A nanobody against a rhodanese domain-containing protein from Odontellaceae

A loop proline was the most distinctive residue of the target site, offering a rigid, nonpolar ring beside backbone groups available for hydrogen bonding. The target was a rhodanese domain-containing protein from Odontellaceae, possibly a single domain of it, and the binder was a 112-residue nanobody. All structures and binding effects here came from computation, and none was measured.

Target sequence: MDLSSKEEVRKAASDPRVVFIDVRSHEEVSLKSLKRPYIHAPCVVTECNRLEEEGEKLVPEKDVPIVLFCRSGRRASKAKEVLQGMGYTNIFNAGGITDLDHLFED

Starting nanobody: EVQLVESGGGLVQAGGSLRLSCVASGITIRNGQLAWYRQPPGNERDWVATIAGDRTAYADSVKGRFTVSRDNAKNTLYLQMNSLEPEDTATYYCWDYQTPIWGQGTLVTVSS

Predicted complex (target, then binder):
């Protein structure tokens, strides 16, 4: 599991072009979701169908910061692999949504 | 349903100004993350500007000439374009990061 540091994630999140992607299930998102704009693209540890099929539609620019998160970071690690294979170059694994929430308390 | 509708394009001489509008419906742009892109004739769609909360970012080619802003009461995103150059000729699109969706575009032609 390739978690990015909190400082790397904070720096990425400060970019106006940042793309947050929640890779948790629909049920998880319905119970708690990020308070900032995000894309919902569910993954399991073996596949990320929406990212594979729609990634360039969802994130038109290959070099913008992308912050991936799930419950613990495992699904986000898979999502990072998928996006890297599609040519995205600026990808961060923030781990869980709870860890990410603290970055927006300014 | 969510829609973004651009307007304000037209023909303008080099050195001139235009203000583009993007009216959003089905979503609120307050505290949103939205962008302008443009597609020059025969070329790929290029990023122009992004607004997210109070923060803005611009492509190098438009810095100092273009300003992105929004009016939350009208649910409308703007692009003020000054000192226009023929290279700014393109169809301009509004884009919402979260949906995500594109508008249908508005054509800007800058003549020399």
């Amino acid at each position: 599991m390739d978690l990015s540091s909190k400082e790397e994630v904070r720096k990425a999140a400060s970019d106006p072009r940042v793309v947050f992607i929640d890779v948790r299930s629909h049920e998880e998102v319905s119970l708690k979701s990020l308070k900032r704009p995000y894309i919902h693209a569910p993954c399991v540890v073996t596949e990320c169908n929406r990212l594979e099929e729609e990634g360039e539609k969802l994130v038109p620019e290959k070099d913008v910061p992308i912050v991936l998160f799930c419950r613990s970071g495992r699904r986000a690690s898979k999502a990072k692999e998928v996006l890297q294979g599609m040519g995205y170059t600026n990808i961060f694994n923030a781990g869980g949504i709870t860890d990410l929430d603290h970055l927006f308390e300014d | 349903e969510v829609q973004l509708v651009e307007s304000g394009g037209g023909l303008v001489q080099a050195g001139g100004s235009l203000r583009l509008s993007c009216v959003a419906s089905g979503i609120t742009i307050r505290n949103g993350q939205l962008a302008w892109y443009r597609q020059p004739p025969g070329n790929e769609r290029d990023w122009v500007a992004t607004i997210a909360g109070d923060r803005t970012a611009y492509a190098d080619s438009v810095k100092g000439r273009f300003t992105v802003s929004r009016d939350n009461a009208k649910n409308t995103l703007y692009l003020q374009m000054n000192s226009l150059e023929p290279e700014d000729t393109a169809t301009y699109y509004c884009w919402d990061y979260q949906t995500p969706i594109w508008g249908q575009g508005t054509l800007v032609t800058v003549s020399s």

Residues were numbered sequentially along each chain, without an antibody numbering scheme. On the target, the site comprised the proline, P16, with its loop neighbors R17 and V18, strand residues V19 and I39, loop residues R36, P37, Y38, P60 and E61, and helical K57 and L58. All mutations were in the nanobody. Each variant was built on and compared with the working design, the best so far.

Variant 1. R55Y/A57Q changed two CDR2 residues that lay against target P16. R55 also touched target S14 and hydrogen-bonded to its backbone, while sitting near the like charge of target R36. As a result of the pair, much predicted affinity was lost. No reliable binding pose emerged. An aromatic ring and a longer amide may have crowded the proline, though their effects could not be separated.

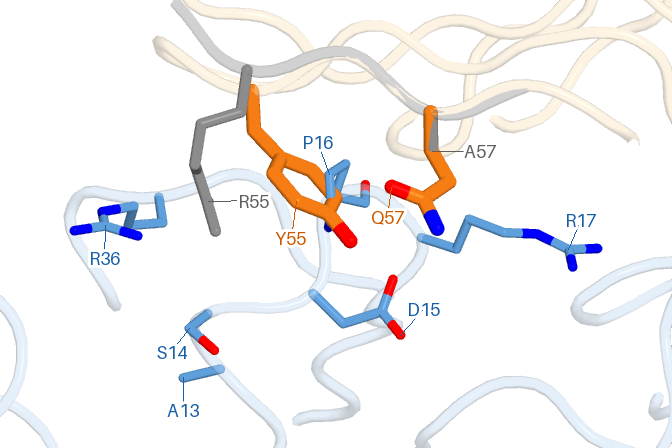
R55Y/A57Q laid onto the earlier pose near target S14, P16 and R36, with old side chains gray, new ones orange and target residues blue. Dashes in these pictures mark polar contacts in a single prediction; the text follows the consensus of the predictions, so the two can differ.

Variant 2. Q33R/P100V altered CDR1 and CDR3. Q33 had hydrogen-bonded to the backbone of target P16 and V18 and rested on target P37, while P100 contacted target L58. It seemed that the pair, placed in the working design, was highly unfavorable to predicted binding. The model found no convincing arrangement. Glutamine can both donate and accept hydrogen bonds, so arginine, a longer side chain that only donates, may have been a poor substitute.

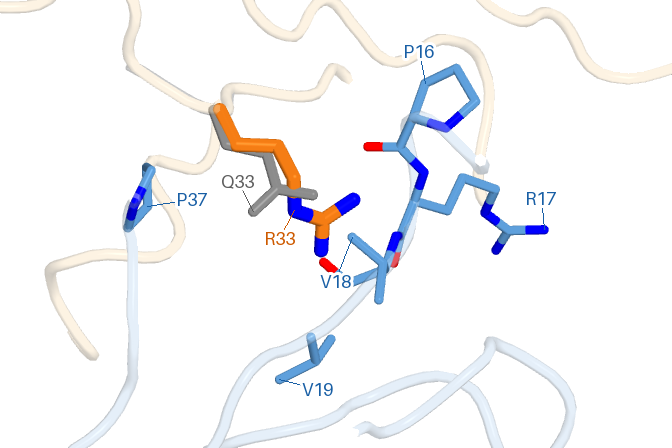
Q33R superimposed on the earlier pose beside target P16, V18 and P37.

Variant 3. G32V/R55I replaced a CDR1 glycine that grazed target P37 and the arginine that bonded to target S14. With both in place, modelled binding was much weaker than for the working design. The placement was uncertain. Valine restricts a backbone far more than glycine does and isoleucine has no polar group, so either change could have been responsible.

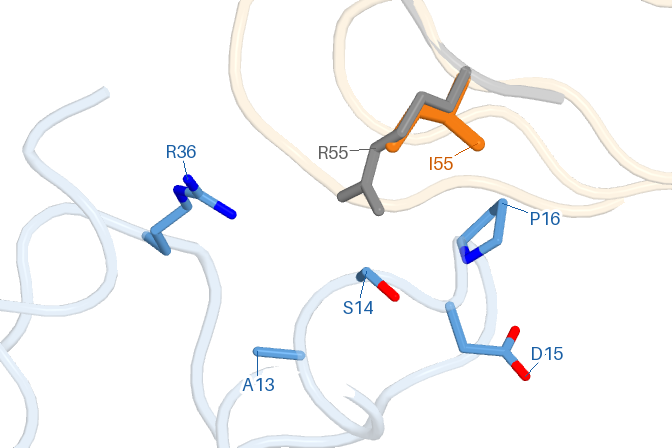
R55I overlaid on the earlier pose near target S14, P16 and R36.

Variant 4. T50I/T99Q changed CDR2 T50, which lay against target P16 and R17, and CDR3 T99, which only brushed target R50. Predicted engagement of the target waned sharply. The nanobody adopted a different pose, with I50 on target L58 and Q99 on target P37. The larger isoleucine may not have fitted against the proline loop, although Q99 could also have driven the shift.

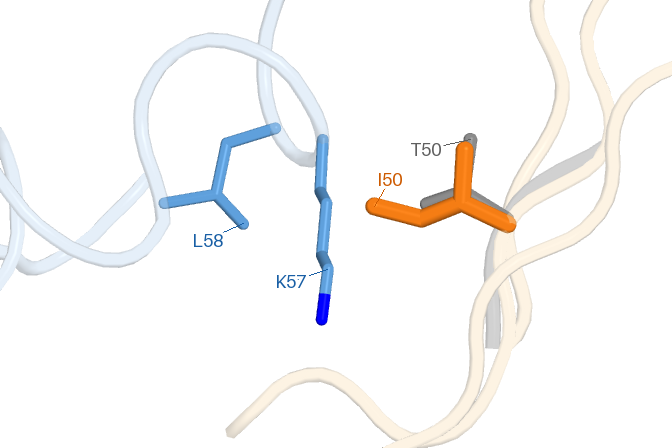
T50I near target K57 and L58, with the old binder laid onto the new pose.

Variant 5. T50I/R55T altered two CDR2 contacts with target P16, at positions that also reached target R17 and S14, respectively. Computed affinity fell steeply as a result. No pose could be assigned with confidence. A second setback involving I50 suggested a preference for the smaller, polar threonine there, without isolating it.

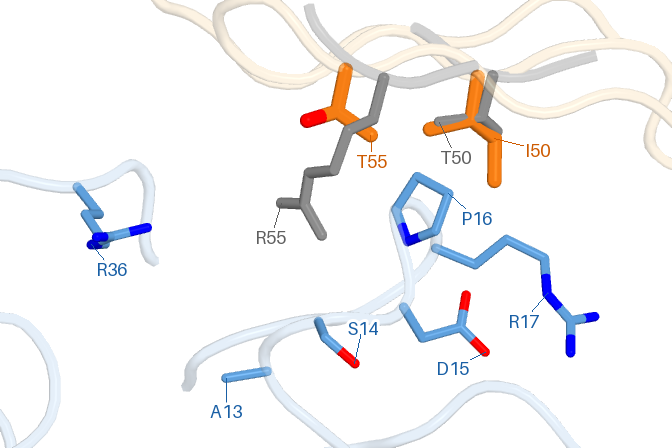
R55T/T50I with target S14, P16, R17 and R36.

Variant 6. I29V/G32A changed two CDR1 residues, of which I29 had no steady target contact and G32 scarcely reached target P37. The pair appeared favorable to predicted binding, and this variant became the working design. Neither new residue touched the target consistently, but nanobody framework Y37 gained a hydrogen bond to target E61. Direct contacts at the mutated positions did not explain the gain, which may have come from a subtle change in loop shape.

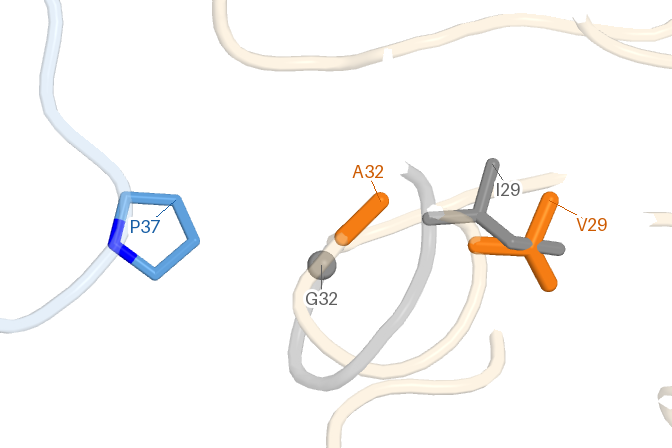
G32A/I29V shown with target P37.

Variant 7. Q33R/Y97L replaced the glutamine bonded to the backbone of target P16 and V18, along with a CDR3 tyrosine resting on target R17 and V19. With these mutations, binding was predicted to be far weaker than for the working design. The pose changed: R33 formed a salt bridge with target E61 and a hydrogen bond to the backbone of target L58, which L97 also touched. The new charge pair apparently did not make up for leaving the original contacts.

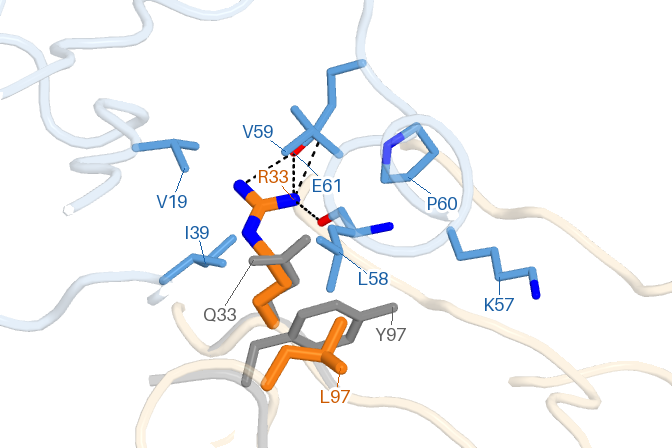
Q33R/Y97L near target V19, L58 and E61, with the old binder superimposed on the new pose.

Variant 8. A57V/Y97F enlarged the alanine on target P16 and removed the hydroxyl from the tyrosine on target R17 and V19. Modelled engagement dropped greatly, and the complex had no dependable geometry. Y97 had shown no hydrogen bond to the target, so crowding by the branched V57 was a plausible cause, though a role for the hydroxyl remained possible.

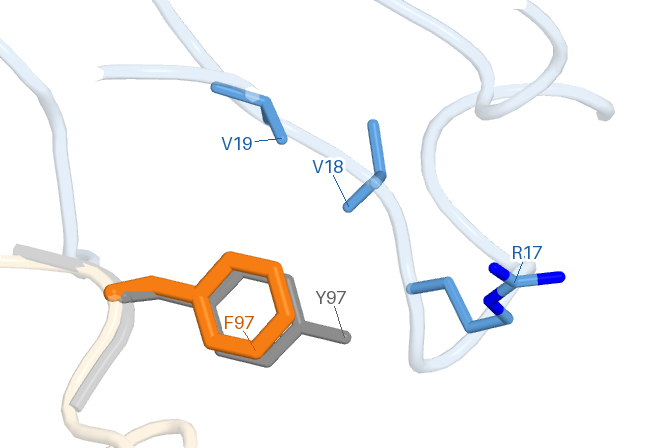
Y97F laid onto the earlier pose beside target R17, V18 and V19.

Variant 9. T56P/A57Q changed adjacent CDR2 residues, T56 at the fringe of target P16 and A57 directly against it. The mutations cost a large share of predicted affinity. The nanobody could not be placed reliably. Proline removes a backbone NH and could have distorted CDR2, while glutamine again put extra bulk where a methyl group had sufficed.

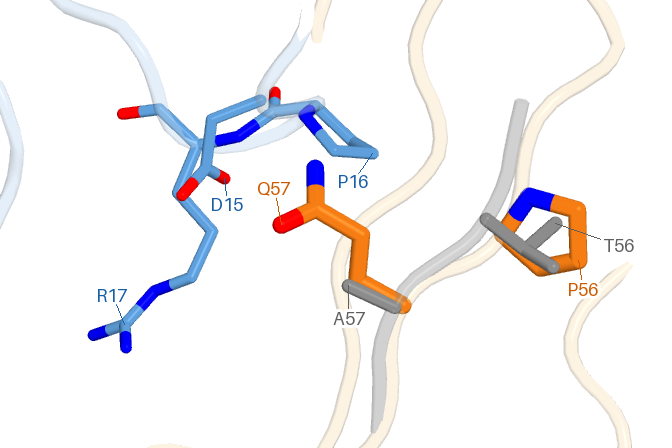
A57Q/T56P overlaid on the earlier pose near target D15, P16 and R17.

Variant 10. Y97E/P100A altered the CDR3 contacts with target R17 and V19 and with target L58, respectively. In the working design, the pair seemed strongly detrimental to computed binding. No credible pose resulted. Glutamate might have been expected to pair with the arginine, but a charge beside the nonpolar valine was probably costly. The effect of A100 was not separable here.

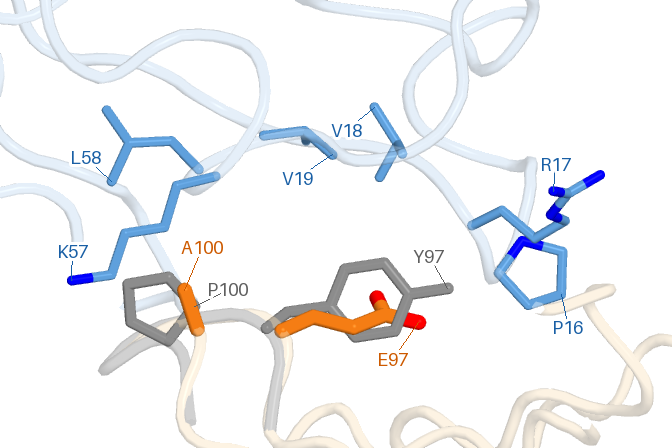
Y97E/P100A superimposed on the earlier pose with target R17, V19 and L58.

Variant 11. R55K/Y97I replaced the arginine on target S14 and P16 and the tyrosine on target R17 and V19. With both in place, predicted binding was about the same as for the working design, which was retained. K55 kept the S14 backbone bond and the P16 contact, while I97 lay on target V19 and I39. Nanobody Q33 gained a hydrogen bond to target R36, and A57 lost touch with P16. These gains and losses may have offset one another.

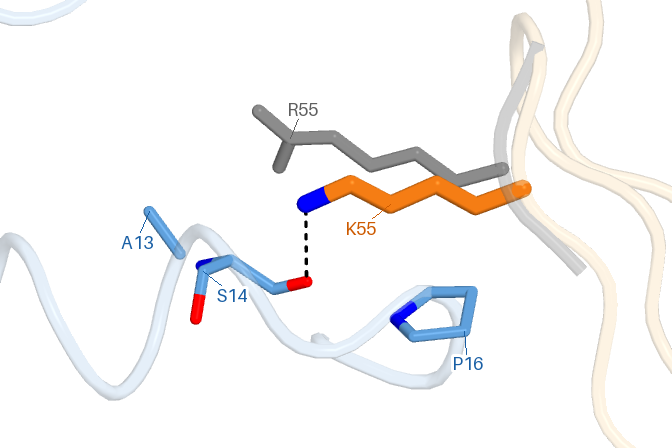
R55K beside target A13, S14 and P16.

Variant 12. R55Y/Y97E changed the same two positions, facing target S14 and P16 on one side and R17 and V19 on the other. Engagement of the target was predicted to decline severely, with no well-defined pose. Each mutation had already appeared in a poor variant, consistent with too much bulk at 55, a misplaced charge at 97, or both.

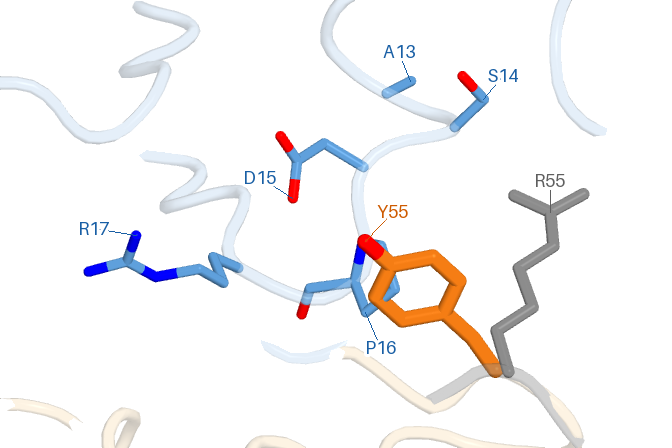
R55Y laid onto the earlier pose near target S14, P16 and R17.

Variant 13. Q33Y/W95A replaced the glutamine bonded to target P16 and V18 and the CDR3 tryptophan lying on target P60. As a result, modelled affinity was greatly reduced. The binding mode was unresolved. Tyrosine probably could not reproduce the amide's backbone bonds, and alanine offered little of the broad surface with which tryptophan covers a proline.

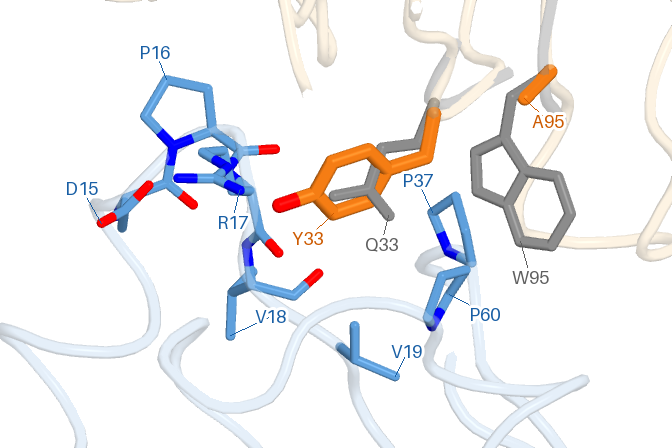
Q33Y/W95A overlaid on the earlier pose with target P16, V18, P37 and P60.

Variant 14. N31Y/A57N changed a CDR1 residue that barely reached target P37 and the alanine on target P16. The combination appeared very unfavorable to predicted binding, and no trustworthy pose was obtained. Glutamine, valine and now asparagine at 57 had all accompanied large losses, which suggested limited room, although each had come with a second mutation.

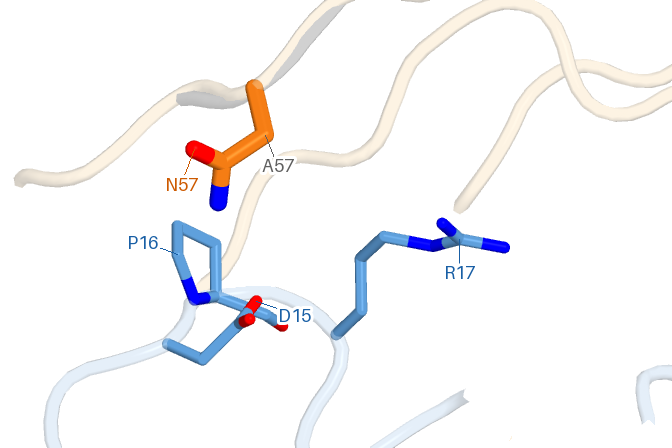
A57N superimposed on the earlier pose beside target D15, P16 and R17.

Variant 15. R55E/Y97M reversed the charge next to target S14 and P16 and replaced the ring on target R17 and V19 with a flexible chain. With these changes, computed binding was much weaker than for the working design. The pose remained in doubt. Removing a like charge near target R36 was evidently not enough, and glutamate could not donate the hydrogen bond that arginine had made.

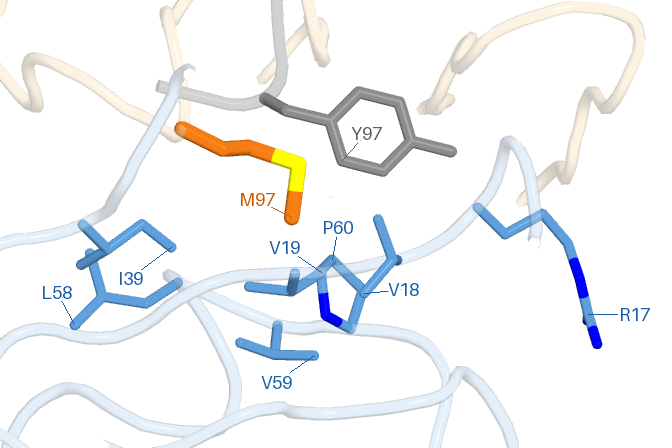
Y97M with target R17, V19, I39 and L58.

Variant 16. Q98R/P100M altered two CDR3 residues. In the working design, Q98 touched target P37 and Y38 and hydrogen-bonded to the Y38 backbone, while P100 met target L58. Predicted engagement diminished markedly, and the model settled on no clear pose. Arginine may have disrupted the backbone bond and brought positive charge toward target R36, or methionine may have been too long.

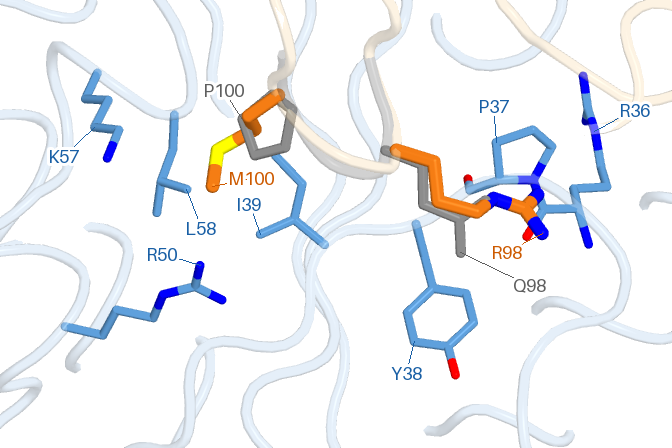
Q98R/P100M laid onto the earlier pose near target R36, P37, Y38 and L58.

Variant 17. R55S/T99S shortened the arginine that contacted target S14 and P16 near R36, and trimmed a CDR3 threonine with no steady target contact. Predicted affinity was gained as a result, and this variant became the working design. S55 retained only the P16 contact, S99 made no lasting contact, and nanobody Q33 gained a hydrogen bond to target R36. The S14 bond was thus dispensable. Relief of charge repulsion by a small, neutral residue may have helped, though S99 could have contributed.

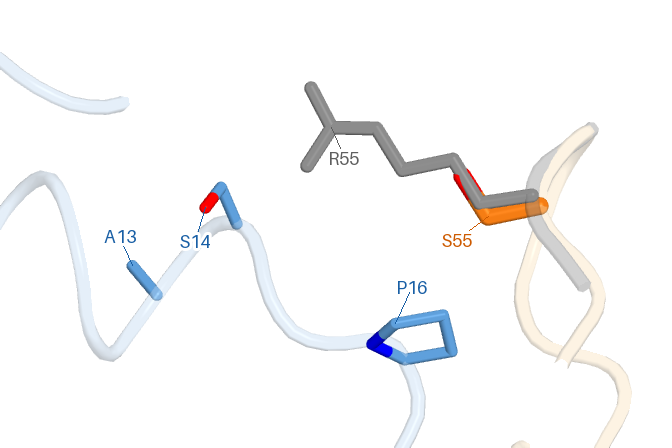
R55S beside target A13, S14 and P16.

Variant 18. S55E/Y97L replaced the serine on target P16 and the tyrosine on target R17 and V19. The pair seemed unfavorable to modelled binding. E55 still touched P16, and L97 lay on target V19, P37 and I39 but not R17. Nanobody T50 lost its contact with P16, and Q98 lost its contact with P37. Leucine found nonpolar partners, but one or both mutations apparently loosened the neighboring fit.

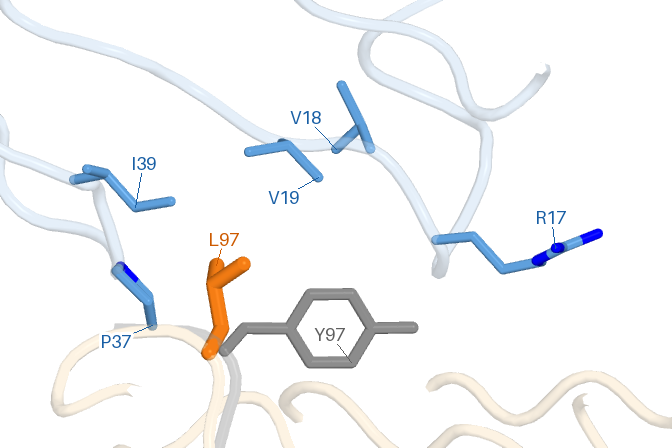
Y97L with target R17, V19, P37 and I39.

Variant 19. A52T/P100A changed a CDR2 alanine that by now only skimmed target P16 and the CDR3 proline on target L58. With both in place, predicted binding was stronger than for the working design, and the mutations were kept. T52 pressed against P16 and hydrogen-bonded to its backbone, while A100 preserved the L58 contact. The new bond was a likely contributor, though it was not isolated. That A100 was tolerated here pointed toward Y97E as the problem in variant 10.

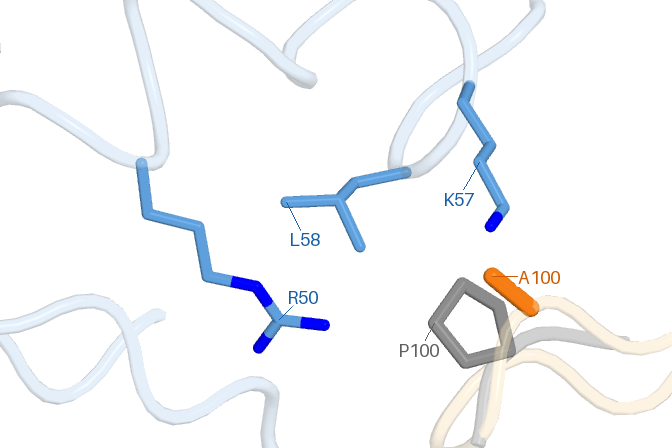
P100A near target R50, K57 and L58.

Variant 19 was the best design overall, carrying I29V/G32A/A52T/R55S/T99S/P100A. Its modelled interface was confident, and its predicted binding was far better than that of the starting nanobody.

Final nanobody: EVQLVESGGGLVQAGGSLRLSCVASGITVRNAQLAWYRQPPGNERDWVATITGDSTAYADSVKGRFTVSRDNAKNTLYLQMNSLEPEDTATYYCWDYQSAIWGQGTLVTVSS

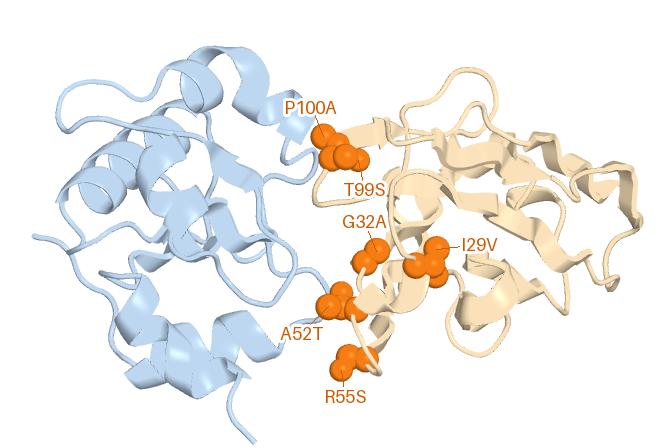
The final complex, with the target pale blue, the binder pale orange and side chains that differ from the start as orange spheres.

The predictions favored a close fit around target P16, made by small nanobody side chains: threonine at 50 and 52, serine at 55 and alanine at 57. They also favored neutral polar groups that reached the target backbone. Nanobody Q33 bonded to the backbone of P16 and V18 as well as to R36, T52 to the backbone of P16, and Q98 to that of Y38.

Aromatic nanobody residues carried much of the remaining interface, with W47 on target R17, Y97 on R17 and V19, W95 on P60, and Y37 hydrogen-bonded to E61. Isoleucine at 97 was tolerated alongside K55, and alanine at 100 sufficed against target L58.

The predictions argued against replacing nanobody Q33, enlarging 50 or 57, placing aromatic, branched or acidic residues at 55, and introducing charge at 97 or 98. Because every variant carried two mutations, these preferences were inferred from pairs, and were best supported where the same outcome recurred with different partners.